# Mutating a minibinder against a Lachnospiraceae DUF551 domain-containing protein

Target sequence: MSDRDEIYDYIKREINPYGRPFKGTAFEFGVKIMDYIKNMSGKSGWIPVSERLPETSGTYLVTCSEGKILHSTYAKFQCKLKGWNLTGTRSYWRVVAWMPLPEPYKEDD

Starting binder sequence: LNFSGYNRLFHALFIAAAKEQGLDVDMKKFLRYLSQMNNKVFERVEPVDDEEEIKQIIIDGQEELLPKVKKEFGIKDKFLDFMRRELNAALN

Here is the predicted structure of the unmutated complex.
């Protein structure tokens, strides 16, 4: 099921007059849909290192394992080393997942 | 070559050597030294494409760190020799 199809099905359920349709304002409904879409995107963003590594060296968002504890941070990946550079006392943490950094926020001024 | 695996091995070997000698070592200090080596390796490999040269850069960093492991933490030569052997094997 594509993301487009899933979003469409969610909206259809929320406006269905034969079920329990959303009863708020149009603005409140729009916020609810945007939150649903945001939650979908967040769940699909992480790439396990066991599945694949980055194709280019650079800085990425990473999930690291310190034993049973998971941490979110960023780290430099070096393709030539197939390895991550984590600073300080974190150098032994195991990177278990990564994703590209988002583009910076664009200022309008 | 898996440099993150190499780092975890280095960490594990240091802990094992200290434990075998009955030493209470400053792990934060060791990890700071390991981090310094990693930073230097990452900088030096940036322009390099030759795999054997990359391995040598890592070995150079290792050989700068191992004398500090001996001097600063009291790890004896037989354990350093074992650590060196295992670390060098991990690069192949």
């Amino acid at each position: 099921m594509s993301d487009r199809d899933e979003i469409y099905d969610y909206i259809k359920r929320e406006i269905n007059p034969y079920g329990r349709p959303f009863k708020g304002t149009a603005f409140e409904f729009g916020v609810k849909i945007m939150d649903y879409i945001k939650n979908m995107s967040g769940k699909s963003g992480w790439i396990p290192v066991s599945e694949r590594l980055p194709e280019t060296s650079g800085t990425y968002l990473v999930t690291c394992s310190e034993g049973k504890i998971l941490h979110s941070t960023y780290a430099k990946f070096q393709c030539k080393l197939k390895g991550w550079n984590l600073t300080g006392t974190r150098s032994y943490w195991r990177v278990v997942a990564w994703m590209p950094l988002p583009e910076p926020y664009k200022e309008d001024d | 070559l898996n440099f993150s695996g190499y780092n975890r091995l280095f960490h594990a070997l240091f802990i094992a050597a200290a434990k075998e000698q009955g030493l209470d070592v400053d792990m934060k200090k060791f990890l700071r030294y390991l981090s310094q080596m990693n930073n230097k390796v990452f900088e030096r490999v940036e322009p390099v494409d030759d795999e054997e040269e990359i391995k040598q850069i890592i070995i150079d960093g290792q050989e700068e760190l191992l004398p500090k492991v001996k001097k600063e933490f009291g790890i004896k030569d037989k354990f350093l020799d074992f650590m060196r052997r295992e670390l060098n094997a991990a690069l192949n």

The site on this DUF551 protein comprised strands and loops between Lys76 and Arg94. At one end, target Leu81 lay among binder Leu1, Phe3, Val41, Phe42, Val45 and Ile58, while target Lys80 met the end of binder helix 2 and the following loop. At the other, the target loop carrying Gly88 to Tyr92 faced helices 1 and 2.

Nothing here was measured: all structures and outcomes were computed predictions. Each step mutated the parent, meaning the best binder design up to that point.

Step 1. With p.Arg8Asp and p.Val48Glu, the binder was expected to bind less tightly. In the parent, Arg8 in helix 1 rested against target Arg94, and the backbone of loop residue Val48 hydrogen-bonded to target Lys80. The variant could not be placed reliably, so neither acidic side chain could be singled out. Both mutations were dropped.

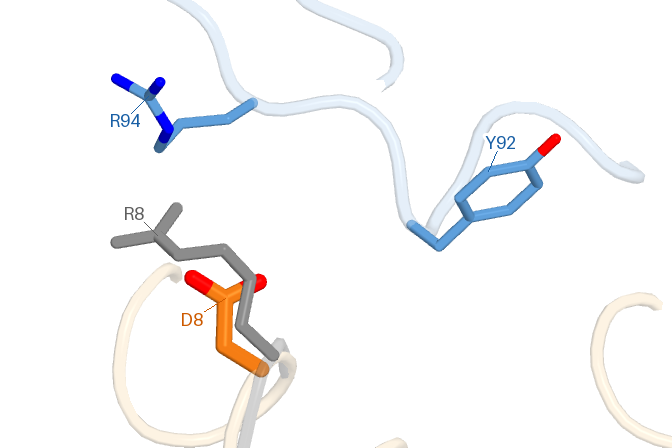
The p.Arg8Asp mutation beside target Tyr92 and Arg94, with the old side chain gray, the new one orange and target residues blue. Each close-up shows one of several predicted models, with close polar atoms joined by dashes; some don't hold up in repeat predictions, and the text doesn't count them.

Step 2. Once p.Asn38Asp was introduced, predicted binding decreased sharply. Binder Asn38, in helix 2, had only grazed target Asn85 and Ser91. Aspartate is similar in size, so the cost may have come from adding a charge beside uncharged partners, although no dependable pose was available to confirm this. The parent was kept.

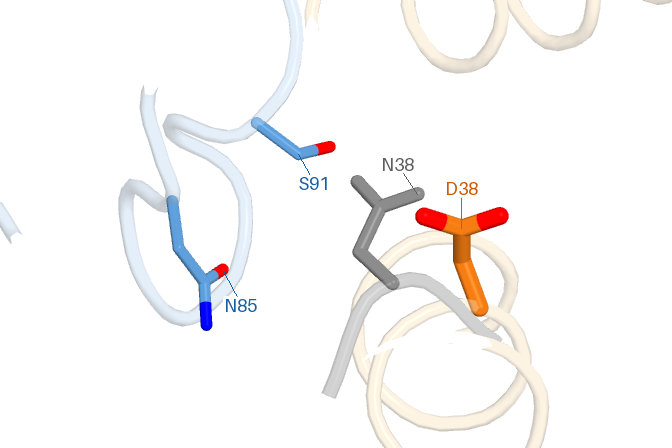
The p.Asn38Asp mutation overlaid on the parent's pose, with target Asn85 and Ser91.

Step 3. For p.Ser35Tyr, predicted affinity was lower than the parent's. Binder Ser35, in helix 2, sat against target Gly88 and hydrogen-bonded to its backbone. Such a close approach probably left little room for an aromatic ring, though the variant's placement was uncertain. Serine stayed.

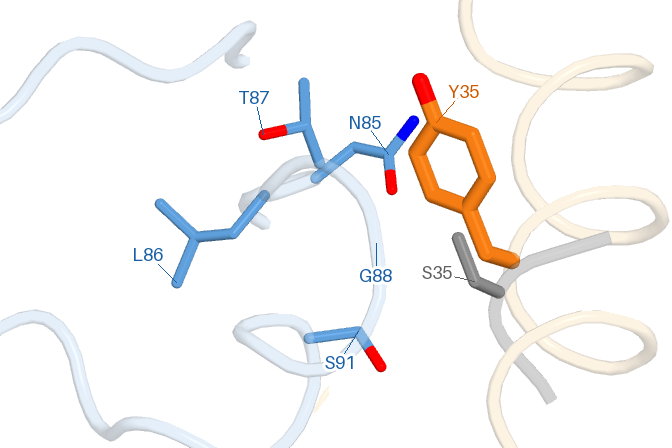
The p.Ser35Tyr mutation with target Asn85, Leu86, Thr87, Gly88 and Ser91.

Step 4. With p.Phe3His and p.Val41Ile, the binder was expected to bind far less tightly. Phe3 in helix 1 and Val41 in helix 2 both touched target Leu81, and Phe3 also shared a backbone-to-backbone hydrogen bond with it. A more polar ring or an extra methyl group could have disturbed this hydrophobic cluster, but no reliable complex emerged. Neither mutation was kept.

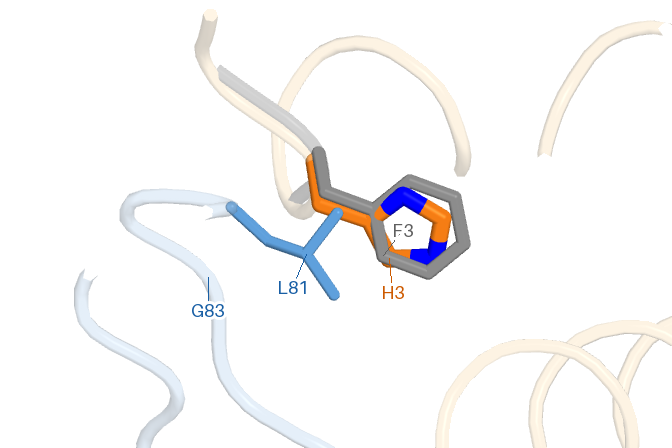
The p.Phe3His mutation overlaid on the parent's pose, with target Leu81 and Gly83.

Step 5. Once p.His11Phe and p.Ile58Asn were introduced, predicted binding fell steeply. His11 in helix 1 had leaned on target Tyr92, and Ile58 in helix 3 on target Leu81. Asparagine is a poor substitute in a hydrophobic cluster, which offered one explanation, but the variant's pose was unresolved and the new phenylalanine could also have contributed. The pair was discarded.

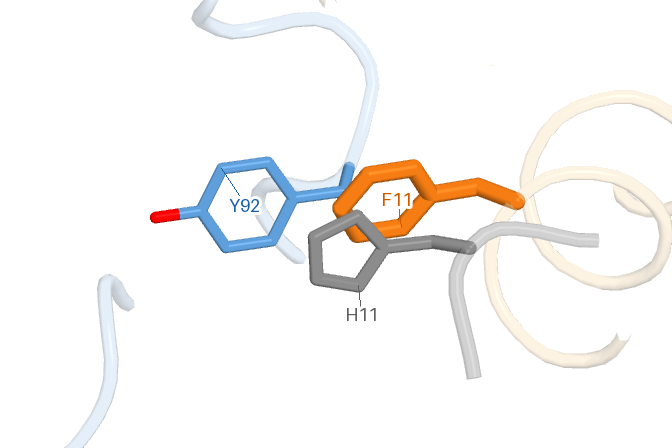
The p.His11Phe mutation overlaid on the parent's pose, with target Tyr92.

Step 6. For p.Val45Leu with p.Glu46Asn, modelled affinity was lower. Both parent residues, at the end of helix 2, hydrogen-bonded through their backbones to target Lys80, and Val45 also contacted target Gln78 and Leu81. New side chains can shift a backbone and so disturb its bonds, but without a trustworthy pose this remained conjecture. The parent stood.

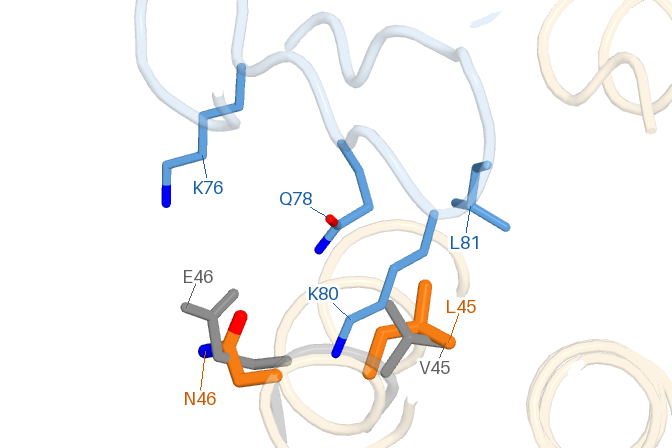
The p.Val45Leu and p.Glu46Asn mutations with target Lys76, Gln78, Lys80 and Leu81.

Step 7. With p.Arg8Asn, the binder was expected to bind far less tightly. The variant had no well-defined placement, but asparagine was plausibly too short to reproduce arginine's packing against target Arg94. The contacts did not explain why this cost more than the pair containing aspartate in step 1. Arg8 was retained.

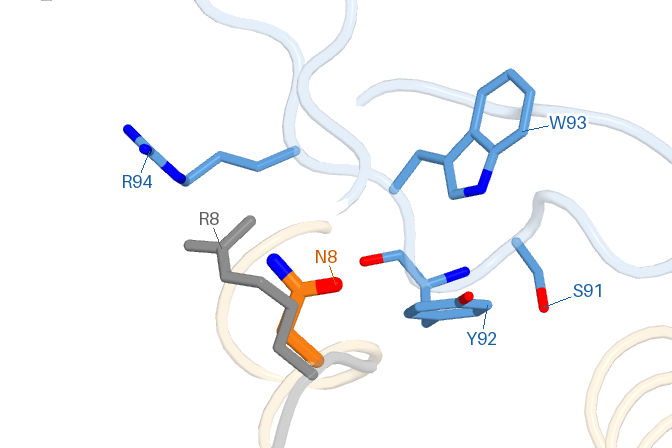
The p.Arg8Asn mutation overlaid on the parent's pose, with target Ser91, Tyr92, Trp93 and Arg94.

Step 8. Once p.Gly61Val was introduced, predicted binding increased. Neither residue at this helix 3 position made a persistent target contact, so the interface offered no direct explanation. Replacing a flexible glycine may have steadied the helix or filled space within the binder. This variant became the parent.

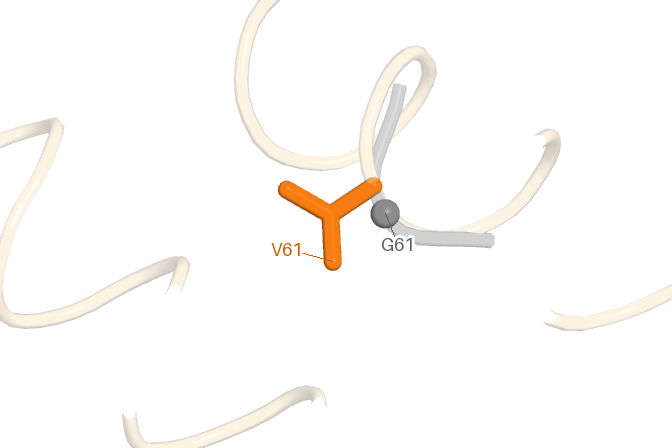
The p.Gly61Val mutation, with no target residue near enough to draw.

Step 9. For p.Leu31Asn with p.Asn38Val, both in helix 2, predicted affinity was higher. Asn31 kept leucine's contact with target Tyr92 but not with Thr89, while Val38 settled against target Asn85 and Ser91, which asparagine had only brushed. Binder Arg8 gained packing with target Tyr92, and binder Ser35 a hydrogen bond to target Ser91. Binder Lys28 and Ser35 stopped packing against target Thr89 and Gly88, respectively, and binder Glu46 lost a hydrogen bond to target Gln78. A closer fit around target Ser91 may have outweighed those losses, though neither mutation was tested alone. Both were carried forward.

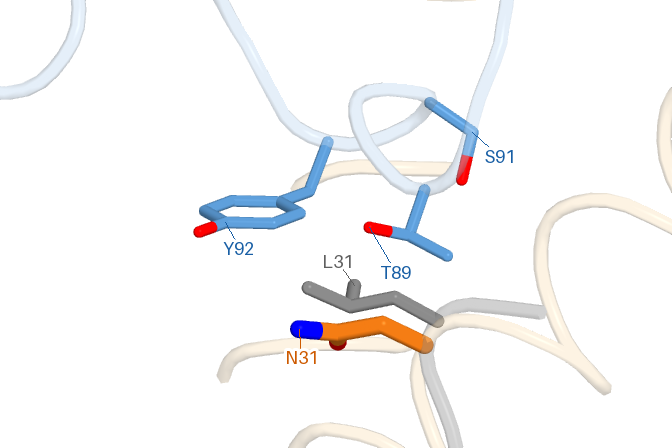
The p.Leu31Asn mutation with target Thr89, Ser91 and Tyr92.

Step 10. With p.Phe42Val and p.Ile58Thr, the binder was expected to bind much less tightly. In the parent, Phe42 in helix 2 spanned target Lys76, Gln78, Leu81, Trp84 and Asn85, and Ile58 helped enclose that same leucine. Both replacements were smaller and probably removed useful nonpolar surface. The variant could not be positioned with confidence and was dropped.

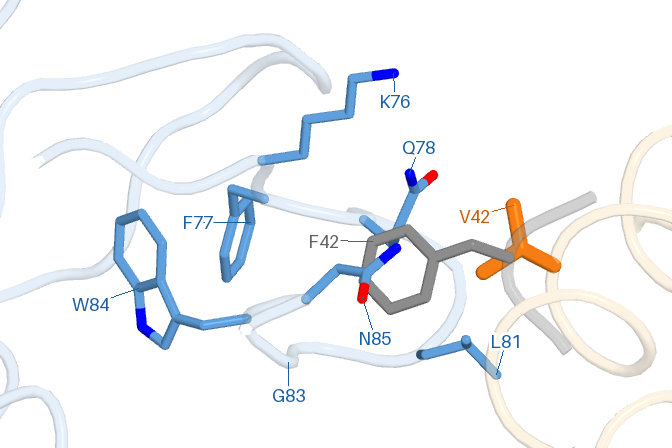
The p.Phe42Val mutation with target Lys76, Phe77, Gln78, Leu81, Gly83, Trp84 and Asn85.

Step 11. Once p.Leu34Phe was introduced, predicted binding decreased. Leu34 in helix 2 had lightly touched target Ser91 and Tyr92, whereas phenylalanine found no lasting contact. Binder Ser4 also lost its hydrogen bond to the target Trp84 backbone, and binder Arg8 its packing with target Tyr92, suggesting that the ring displaced helix 1. Leucine stayed.

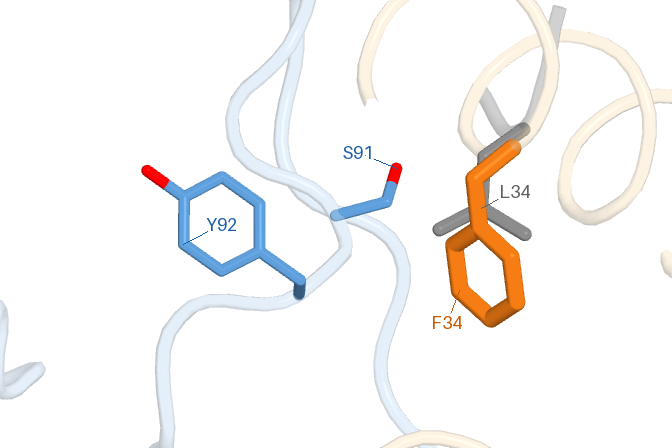
The p.Leu34Phe mutation with target Ser91 and Tyr92.

Step 12. For p.Asn7Val with p.Leu66Phe, computed affinity was higher. Asn7 in helix 1 had skimmed target Ser91 and Tyr92, and valine now packed against the serine. Binder position 66, in helix 3, had no stable target contact before or after. The new packing was a plausible cause, but an effect of Phe66 on the binder's fold could not be excluded. Both mutations entered the parent.

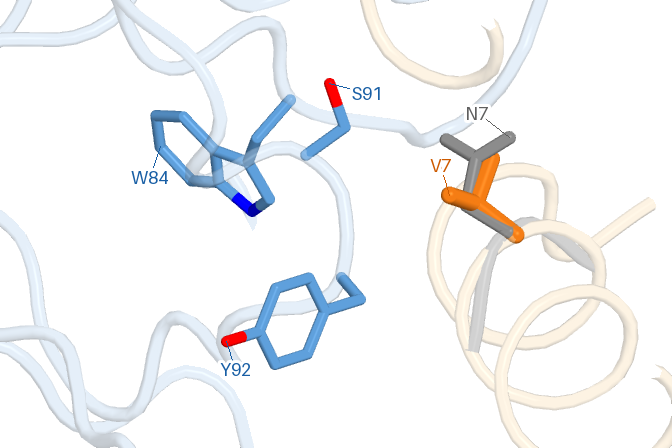
The p.Asn7Val mutation with target Trp84, Ser91 and Tyr92.

Step 13. With p.Phe3Tyr and p.Asn39His, the binder was expected to bind about as tightly. Tyr3 preserved the packing and backbone hydrogen bond with target Leu81, and His39 in helix 2 hydrogen-bonded to target Asn85 as asparagine had. Each replacement apparently did its predecessor's job, although binder Val45 lost contact with target Gln78. The parent was unchanged.

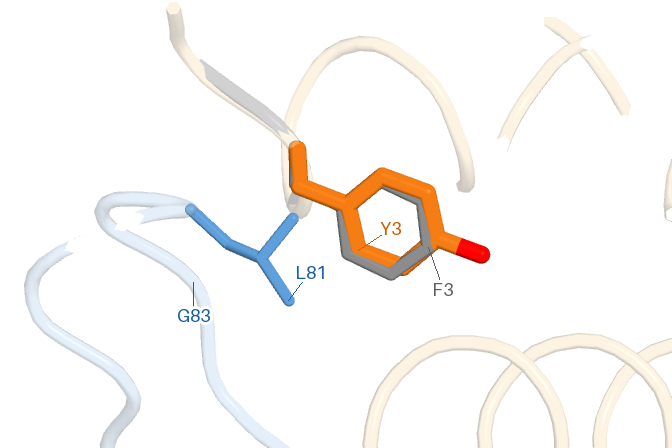
The p.Phe3Tyr mutation with target Leu81 and Gly83.

Step 14. Once p.Arg8Met and p.Val45Leu were introduced, predicted binding dropped greatly. Met8 still lay against target Tyr92 and Arg94, and Leu45 still engaged target Lys80 and Leu81, though no longer Gln78. Elsewhere, target Leu81 lost its backbone bond to binder Phe3 and its contact with binder Ile58. The larger Leu45 may have pried this cluster apart, consistent with step 6, but losing arginine may also have mattered. Neither mutation was kept.

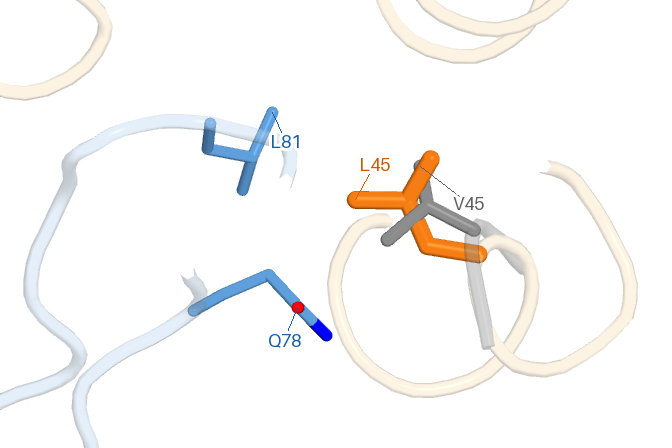
The p.Val45Leu mutation with target Gln78 and Leu81.

Step 15. For p.Leu1Val with p.Leu34Tyr, predicted affinity was far lower. At the binder's N-terminus, Leu1 had packed against target Leu81, whereas the shorter valine only grazed it and its neighbours. Tyr34 made fuller contact with target Ser91 and Tyr92, yet binder Ser4, Val7 and Arg8 lost their respective interactions with target Trp84, Ser91 and Tyr92. As in step 11, a ring at position 34 seemed to interfere with helix 1. The pair was discarded.

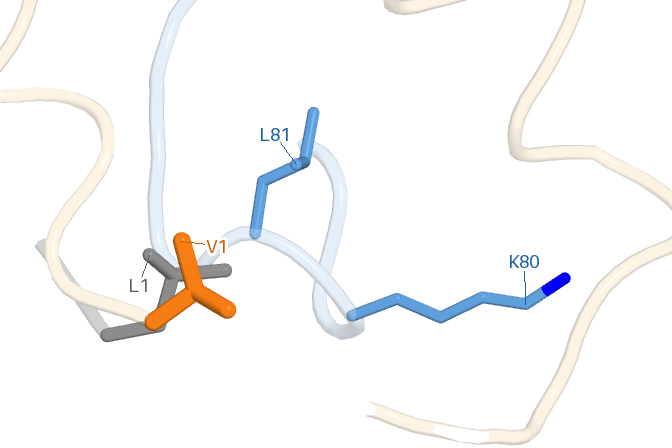
The p.Leu1Val mutation with target Lys80 and Leu81.

Step 16. With p.Val7Tyr and p.Glu46Asn, the binder was expected to bind far less tightly. Tyr7 kept the contact with target Ser91 and added a hydrogen bond to the target Trp84 backbone. However, target Lys80 lost its backbone partners at binder positions 45, 46 and 48 and its salt bridge to Asp49, bonding instead to the backbones of binder Pro47 and Asp49. Binder Arg8 also brought its positive charge near target Arg94. These rearrangements probably outweighed the added bond, and the parent was kept.

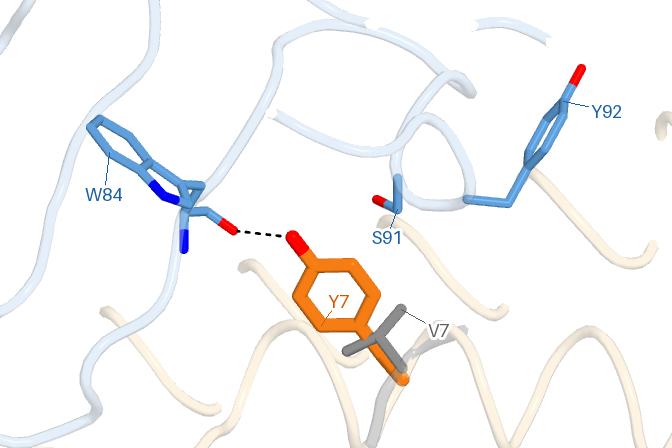
The p.Val7Tyr mutation with target Trp84, Ser91 and Tyr92.

Step 17. Once p.Phe42Gln and p.Val48Leu were introduced, predicted binding decreased sharply. Gln42 reached target Leu81 and Asn85 but gave up Lys76, Gln78 and Trp84, while Leu48 preserved the backbone bond to target Lys80. New contacts from binder Asn31 and Arg32 to target Thr89 did not compensate. Loss of the broad ring was the likelier cause, in line with step 10. Neither mutation was adopted.

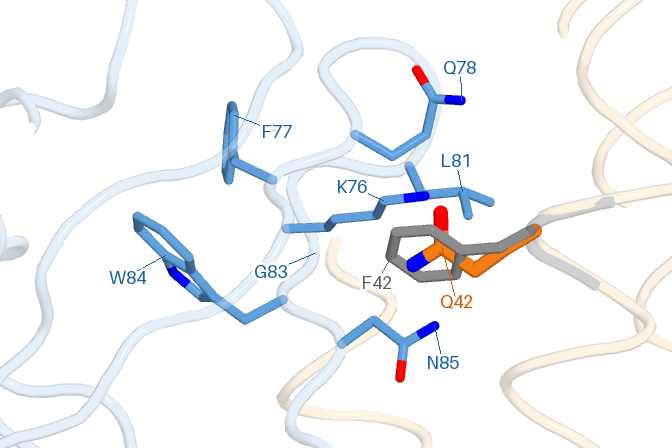
The p.Phe42Gln mutation with target Lys76, Phe77, Gln78, Leu81, Gly83, Trp84 and Asn85.

The best design overall came from step 12 and carried p.Asn7Val, p.Leu31Asn, p.Asn38Val, p.Gly61Val and p.Leu66Phe. It was predicted to bind far better than the starting binder, with a confidently modelled interface.

Final binder sequence: LNFSGYVRLFHALFIAAAKEQGLDVDMKKFNRYLSQMVNKVFERVEPVDDEEEIKQIIIDVQEELFPKVKKEFGIKDKFLDFMRRELNAALN

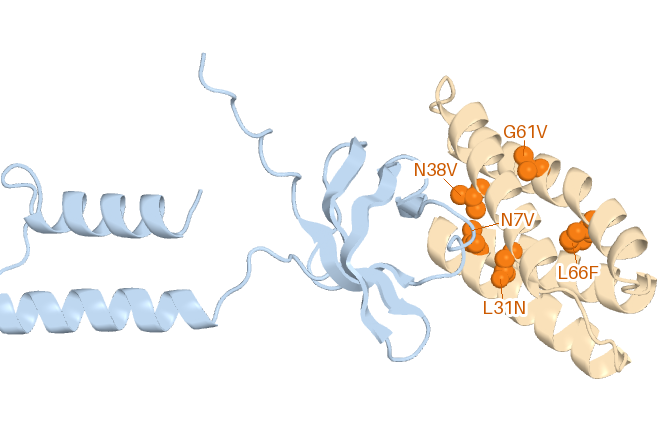
The final complex, with the target pale blue, the binder pale orange and side chains that differ from the start shown as orange spheres.

The predictions favored a hydrophobic enclosure for target Leu81, built from binder Leu1, Phe3, Val41, Phe42, Val45 and Ile58, with the ring at position 42 extending over the neighbouring strands. Beside it, they favored holding target Lys80 with the binder backbone at positions 45, 46 and 48, an acidic Asp49 and a nonpolar Ile54. Small polar side chains at binder positions 4 and 35 reached the target backbone, and a hydrogen-bonding residue at 39 served target Asn85. Tyrosine at 3 and histidine at 39 were tolerated together.

Around target Ser91 and Tyr92, the favored binder had compact valines at 7 and 38, a long arginine at 8, and His11 and Asn31 against the tyrosine. Away from the interface, valine was preferred to glycine at 61. Single mutations argued against asparagine at 8, phenylalanine at 34, tyrosine at 35 and aspartate at 38. Paired mutations, with less certainty, argued against losing the ring at 42, enlarging 45, putting asparagine at 46 or making 58 polar.